# Minibinder design against an autotransporter domain protein

The target was an autotransporter outer membrane beta-barrel domain-containing protein from Pseudomonadota.

Target sequence: MPDINLSAGGNRSIKYKDMGDGTQAEVVYIGGGSTGASSALPAGTDRSGTITTGGTAQTLAPSNASRVSLTGQNISTGDLWINEIGGTAAVNGTGSYKIASGQAFSIGTNRAISIVGATTGQQFTATET

Starting binder sequence: SEEERRRALRRYLRLNREDFERMKRDAIRRGVPDLRLFLYPTLKMIYTSALERGFSPEEVYEGMKEEFPKYAEFFEEFRRQ

Predicted structure:
């Protein structure tokens, strides 16, 4: 996968870069980002809560472009439903995903997420990283 | 830099405005009986999450008034807490 230019800390390049040992390597730079070398994620943010009003959706997490994941668990005795595609969560509703009692969930979107349960007071835990 | 920080806050608020309006429209379509039960916690979470990201209360208050002008009374309340 050739790229064009010597590194300037920016966009994709085809140029060769001296590796410092007498060899050359073709270098690909993706603008605006690190090379993907991973480090430990920052401390997460708590998104745990309860269903404030049974049957009425509430926001589980707002849109956060920096979010890597949101994980949690239904610790109530009834089902919960999560909408992670931009709609409003609904009990047995289209666009929603059911989380049975005791079931863990993992959400990959960094956009806003809503949650609902049929019964006021249903508890859940969640952590945003 | 300060300019990068302001752009980050504006981007955050604009994305959340888009999601808020979409979710609000869907909540209305589904017939939620008291829309405030959706609106207040959503706006509060957008507000507190901006603070958690390190923006000052003043920046967040002004930005939210700009992006969500119809709900300024909510942000006044959030500031007092």
């Amino acid at each position: 996968m050739p790229d064009i230019n010597l590194s300037a800390g920016g966009n994709r390049s085809i140029k060769y870069k001296d590796m410092g040992d007498g060899t050359q390597a073709e270098v690909v730079y993706i603008g605006g980002g690190s090379t993907g070398a991973s480090s430990a994620l920052p401390a997460g943010t708590d998104r745990s809560g309860t269903i404030t009003t049974g049957g009425t959706a509430q926001t589980l997490a707002p849109s956060n472009a920096s979010r890597v994941s949101l994980t949690g668990q239904n610790i109530s005795t009834g089902d919960l439903w999560i909408n992670e595609i931009g709609g409003t969560a609904a009990v047995n509703g289209t666009g929603s995903y059911k989380i049975a009692s005791g079931q863990a969930f993992s959400i990959g979107t960094n956009r806003a997420i809503s949650i609902v349960g049929a019964t006021t007071g249903q508890q859940f835990t969640a952590t945003e990283t | 830099s300060e300019e990068e920080r302001r752009r980050a806050l504006r981007r955050y608020l604009r994305l959340n405005r888009e999601d808020f309006e979409r979710m609000k429209r869907d909540a209305i379509r589904r017939g939620v009986p008291d829309l405030r039960l959706f609106l207040y916690p959503t706006l509060k979470m957008i507000y507190t999450s901006a603070l958690e990201r390190g923006f000052s209360p003043e920046e967040v208050y002004e930005g939210m008034k700009e992006e969500f002008p119809k709900y300024a009374e909510f942000f006044e309340e959030f500031r007092r807490q």

All structures and effects on binding described here were computed, and none has been tested by experiment.

## Around the target's P62 and S63

In trial 1, predicted binding with Y12→F + M45→I worsened sharply. Binder Y12, on helix 1, had only grazed target P62 and S63, whereas M45, on helix 2, had lain across R47, T59, L60 and P62. The variant could not be placed reliably. Branched isoleucine may have fitted that surface less well than flexible methionine, but the trial did not separate the two replacements.

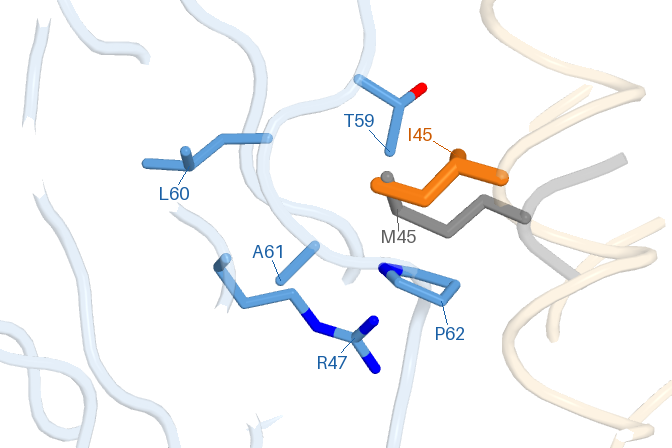
Binder M45→I beside target R47 and T59–P62, with the old side chain gray, the new one orange and target residues blue. The close-ups each come from a single predicted structure, whose polar contacts are dashed; the description keeps to bonds found in a majority of the models.

Trial 2, Y12→F + L15→E, was a predicted improvement on the start and became the working design. Binder F12 stayed peripheral, near target S63 and N64. L15 had rested against target S63 and R111, but E15 only brushed S63. The binder shifted, losing its E18 salt bridge to target R111 while M23 reached the strand residues Q58 and T59. The gain may have reflected this repositioning, and could not be assigned to either replacement.

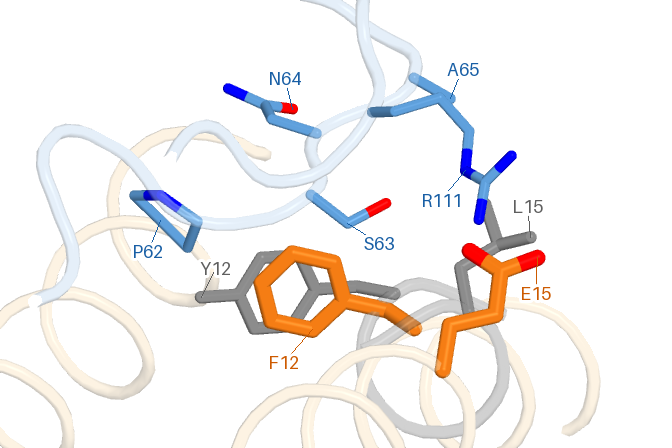
Binder L15→E + Y12→F near target P62–A65 and R111.

## The T88 loop and the T59 strand

In trial 3, A27→L + R53→Q left the binder stronger in the prediction, and both were carried forward. On helix 1, A27 had just reached target T56, while the larger leucine settled against T88. On helix 2, R53 had skimmed target N64–S66, and glutamine made no lasting contact. The pose moved again, restoring the binder's E18 salt bridge to R111 and its D19 hydrogen bond to the A112 backbone. Either replacement could have driven this.

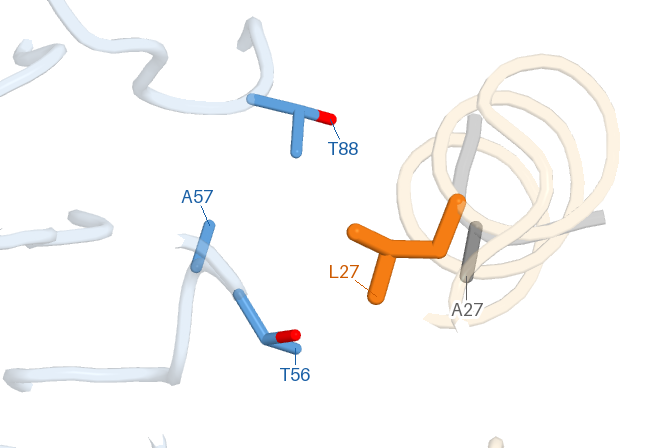
Binder A27→L near target T56, A57 and T88, with the old binder laid onto the new pose.

For trial 4, L37→M + T42→M, the computed verdict was a severely impaired binder. Both positions lay on helix 2. L37 had been marginal, beside target T53, but T42 had both pressed against T59 and hydrogen-bonded to it. No dependable complex emerged. Exchanging a small hydroxyl side chain for a long nonpolar one was the likelier cause, though it was not tested alone.

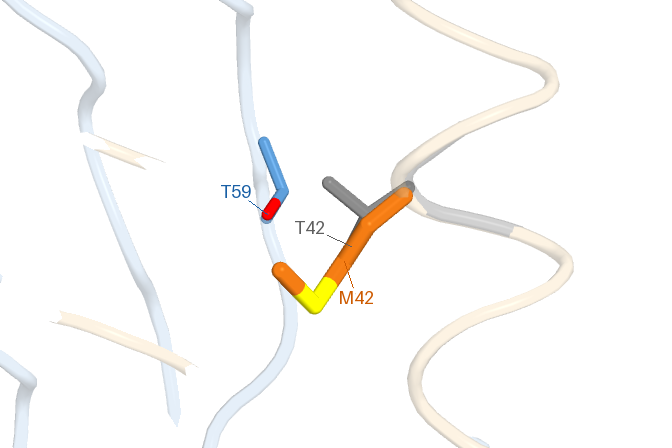
Binder T42→M beside target T59, with the variant laid onto the earlier pose.

Trial 5 compared L27→R with the working design, and its predicted binding was far worse. Binder L27 had leaned on target T88, and with arginine the model found no convincing arrangement. A long, charged side chain probably could not be accommodated so close to this uncharged loop.

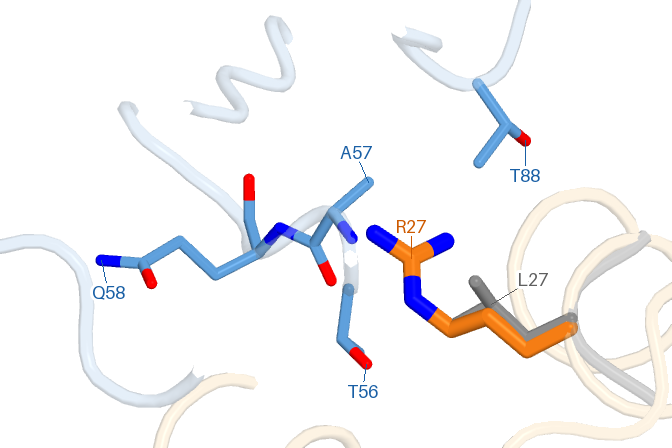
Binder L27→R near target T56–Q58 and T88, with the variant laid onto the earlier pose.

In trial 6, modelled binding with M45→F fell steeply. The binder's methionine had stretched over target R47 and T59–P62, and the phenylalanine variant had no trustworthy pose. Together with the isoleucine in trial 1, this suggested that hydrophobicity was not enough and that the site favored an unbranched chain able to bend along the surface.

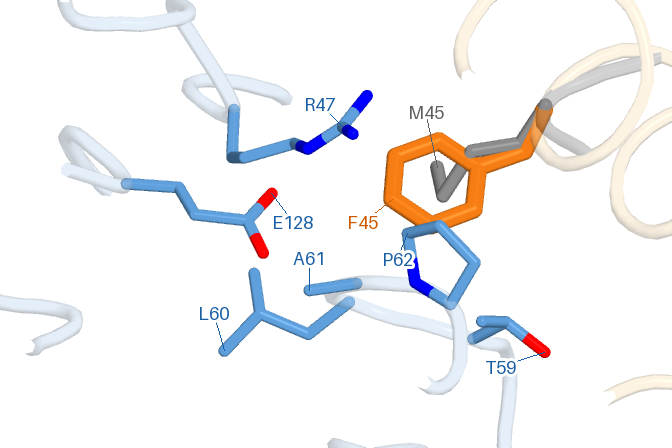
Binder M45→F near target R47, T59–P62 and E128, with the variant laid onto the earlier pose.

Trial 7, L37→I, brought essentially no predicted change and was not kept. Binder L37 had lightly touched target T53, while isoleucine sat against both T52 and T53. This edge seemed to accept either aliphatic shape without rewarding the closer contact.

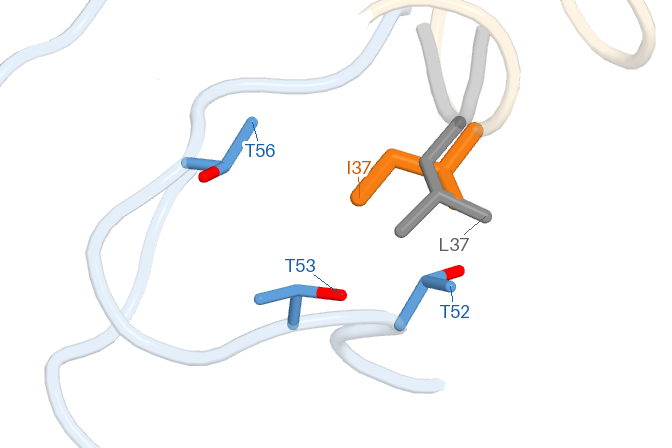
Binder L37→I near target T52, T53 and T56.

In trial 8, P41→N made the binder a stronger one in the model and joined the working design. The helix 2 proline had no persistent target contact, and asparagine only just reached target T52. The larger changes were elsewhere: binder L37 met T52, F38 met Q58, and E52 formed a salt bridge with R47. Proline lacks the backbone NH used in helical hydrogen bonding, so removing it may have let the helix seat better.

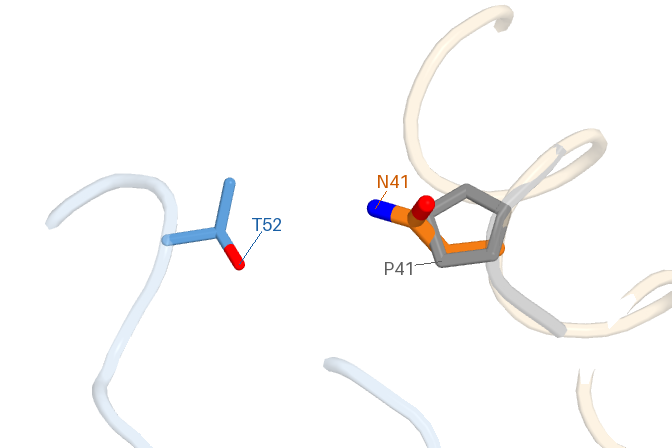
Binder P41→N near target T52.

The predicted verdict on trial 9, R30→N, was an impaired binder. From helix 1, R30 had lain against target T88 and hydrogen-bonded to the backbone of T88 and A89. Asparagine kept none of these contacts. It too can donate hydrogen bonds, but it was probably too short to reach the loop's carbonyls.

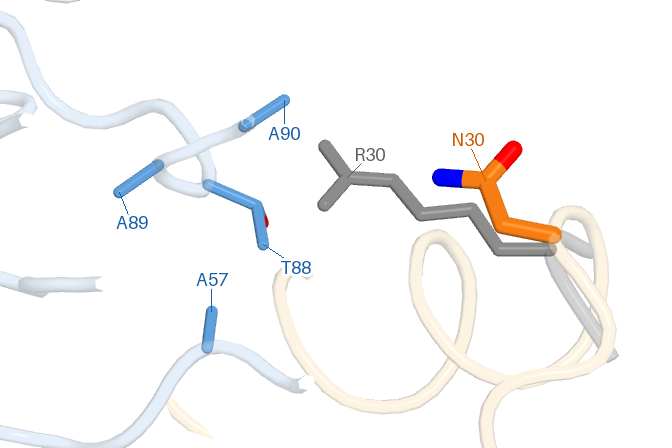
Binder R30→N near target A57 and T88–A90.

## The R111 and R47 sides and the binder's loops

Trial 10 set D19→K against the working design, and binding was predicted to be much worse. Binder D19, on helix 1, had formed a salt bridge with target R111 and nestled against A112, hydrogen-bonding to its backbone. The lysine variant could not be positioned with confidence. Reversing the charge presumably removed both polar interactions and added repulsion from the arginine.

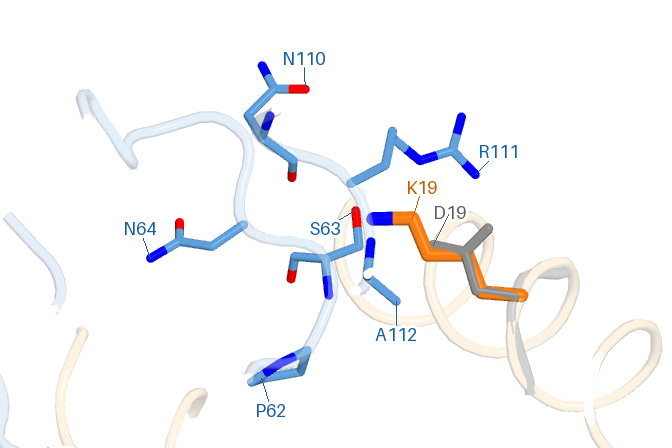
Binder D19→K near target P62–N64 and N110–A112, with the variant laid onto the earlier pose.

In trial 11, predicted binding with E52→L held, and the working design stayed unchanged. Binder E52, on helix 2, gave up its salt bridge to target R47, and leucine merely grazed T45. Meanwhile binder S49 gained a hydrogen bond to R47 and N16 met P62, which may have offset the loss.

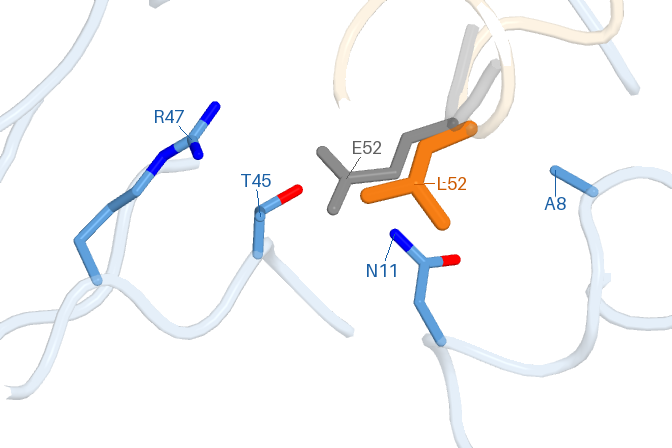
Binder E52→L near target A8, N11, T45 and R47.

Trial 12, V32→S, was computed to be level with the working design and was not adopted. In the loop between the binder's helices, both valine and serine lay against target T56. Binder L27 also moved from T88 to T56. Position 32 apparently did not need a hydrophobic side chain to make its contact.

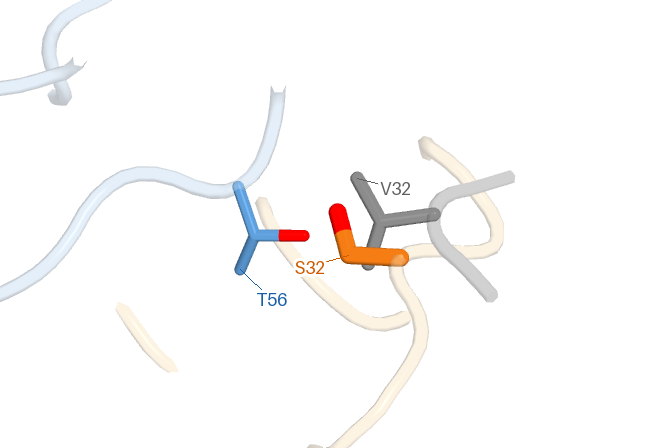
Binder V32→S beside target T56.

In trial 13, G54→L left the binder far weaker in the prediction. Neither residue held a contact with the target from this loop after helix 2. Even so, the pose shifted, and the binder lost an E15 hydrogen bond to target S63 and the F38 contact with Q58. Glycine allows backbone angles that are unfavorable for leucine, so the damage may have come through the binder's own shape.

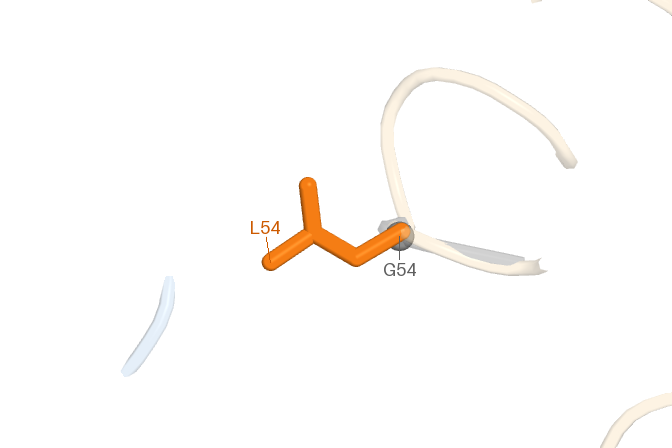
Binder G54→L, with the old binder laid onto the new pose and no target residue close enough to draw.

For trial 14, E52→H, the modelled verdict was an equivalent binder, so glutamate stayed. Histidine traded the salt bridge with target R47 for a hydrogen bond to T45. As with leucine, binder S49 bonded to R47 and N16 met P62, again suggesting that this salt bridge was replaceable.

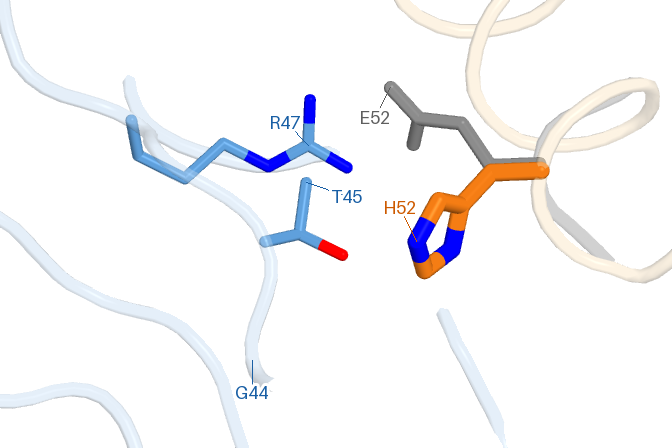
Binder E52→H near target G44, T45 and R47.

Trial 15 weighed N16→K + E18→V against the working design, and predicted binding was far poorer. On helix 1, N16 had sat against target S63 and hydrogen-bonded to its backbone, while E18 had paired with R111. No reliable pose remained. Removing an acid and adding a base near that arginine was plausibly unfavorable, although neither replacement was isolated.

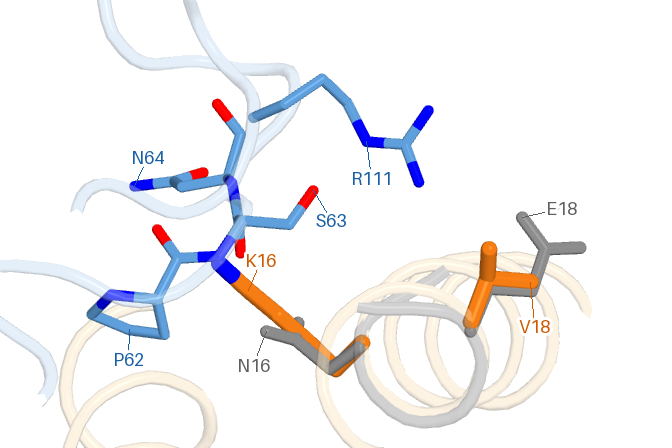
Binder N16→K + E18→V near target P62–N64 and R111, with the variant laid onto the earlier pose.

## The G86–T88 loop and the edges of the interface

In trial 16, predicted binding with L27→A improved, and this return to the starting residue entered the working design. Like leucine, alanine touched target T88, but now the binder's backbone at both A27 and M23 hydrogen-bonded to that threonine. Binder D19 also closed against R111 and M23 against A112, though hydrogen bonds from E15, R22 and D26 were lost. The small side chain probably let helix 1 approach more closely. This hinted that R53→Q had supplied the gain in trial 3, although P41→N had since changed the context.

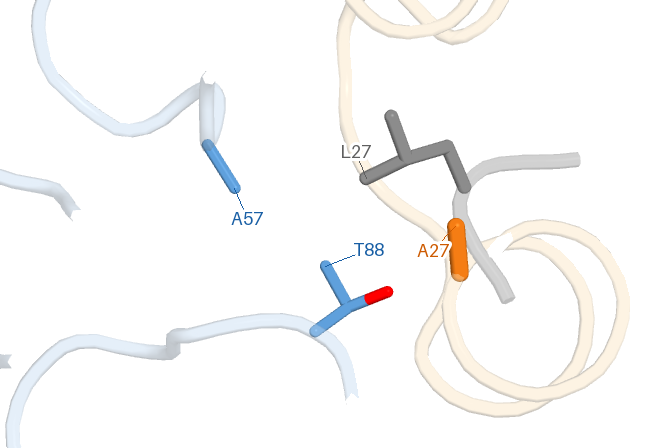
Binder L27→A near target A57 and T88.

Trial 17, N16→L + L37→F, was a large predicted regression from the working design. Binder N16 had hydrogen-bonded to the target's S63 backbone, and L37 had rested on T52. The variant yielded no credible complex. Leucine cannot make that side-chain hydrogen bond, and phenylalanine may have crowded the T52 loop, so either could have been responsible.

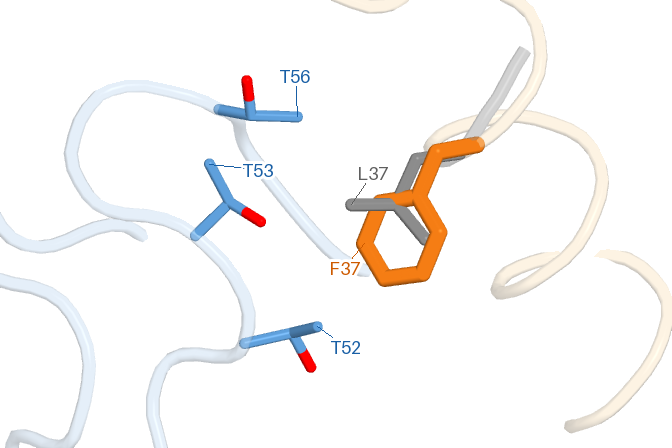
Binder L37→F near target T52, T53 and T56, with the variant laid onto the earlier pose.

In trial 18, R22→Y + E52→V left the binder weaker in the model and was not kept. On helix 1, R22 had lain against target G86, and tyrosine covered both G86 and G87. Valine lost the R47 salt bridge and only brushed T45. Binder M23 and M45 gained contacts, but R30 left target A90 and L37 left T52. The earlier tolerance at position 52 pointed toward R22→Y, though valine was never tried alone.

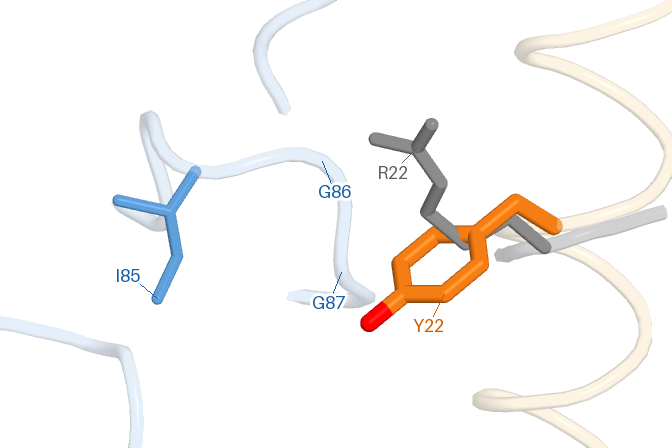
Binder R22→Y near target I85–G87.

## The resulting design

The best design overall came from trial 16 and differed from the start by Y12→F + L15→E + P41→N + R53→Q. It was predicted to bind far better than the starting binder, with a confidently modelled interface.

Final binder sequence: SEEERRRALRRFLRENREDFERMKRDAIRRGVPDLRLFLYNTLKMIYTSALEQGFSPEEVYEGMKEEFPKYAEFFEEFRRQ

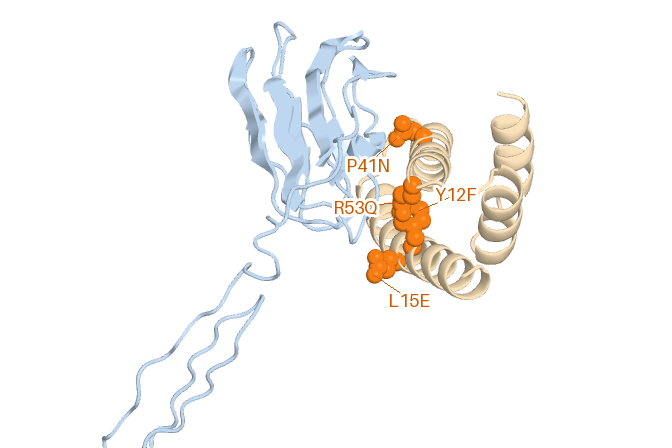
The final complex, with the target pale blue, the binder pale orange and side chains that differ from the start as orange spheres.

## What the target wants

On binder helix 1, the predictions favored an acid at position 19, facing target R111 and the A112 backbone, and a long hydrogen-bond donor such as arginine at 30. Small alanine suited position 27, where the helix backbone bonded to target T88. N16 and E18 made polar contacts with target S63 and R111 and appeared worth keeping, though they were only changed in paired replacements.

On helix 2, the predictions favored flexible methionine at 45, over target R47, T59 and P62. Asparagine was preferred to proline at 41, and in the final model it lay against target Q58 and bonded to the T59 backbone. Binder T42 and F38 completed the contact with this strand, with threonine's importance inferred from a paired replacement. Binder positions 32, 37 and 52 tolerated some variation.

The predictions argued against positive charge at binder positions 19 and 27, a short side chain at 30, an aromatic ring and probably branching at 45, and leucine in place of G54. Extra contact alone was a poor guide: the favored designs appeared to be those that seated helix 1 against the target's T88 and R111 loops and helix 2 along its T59 strand.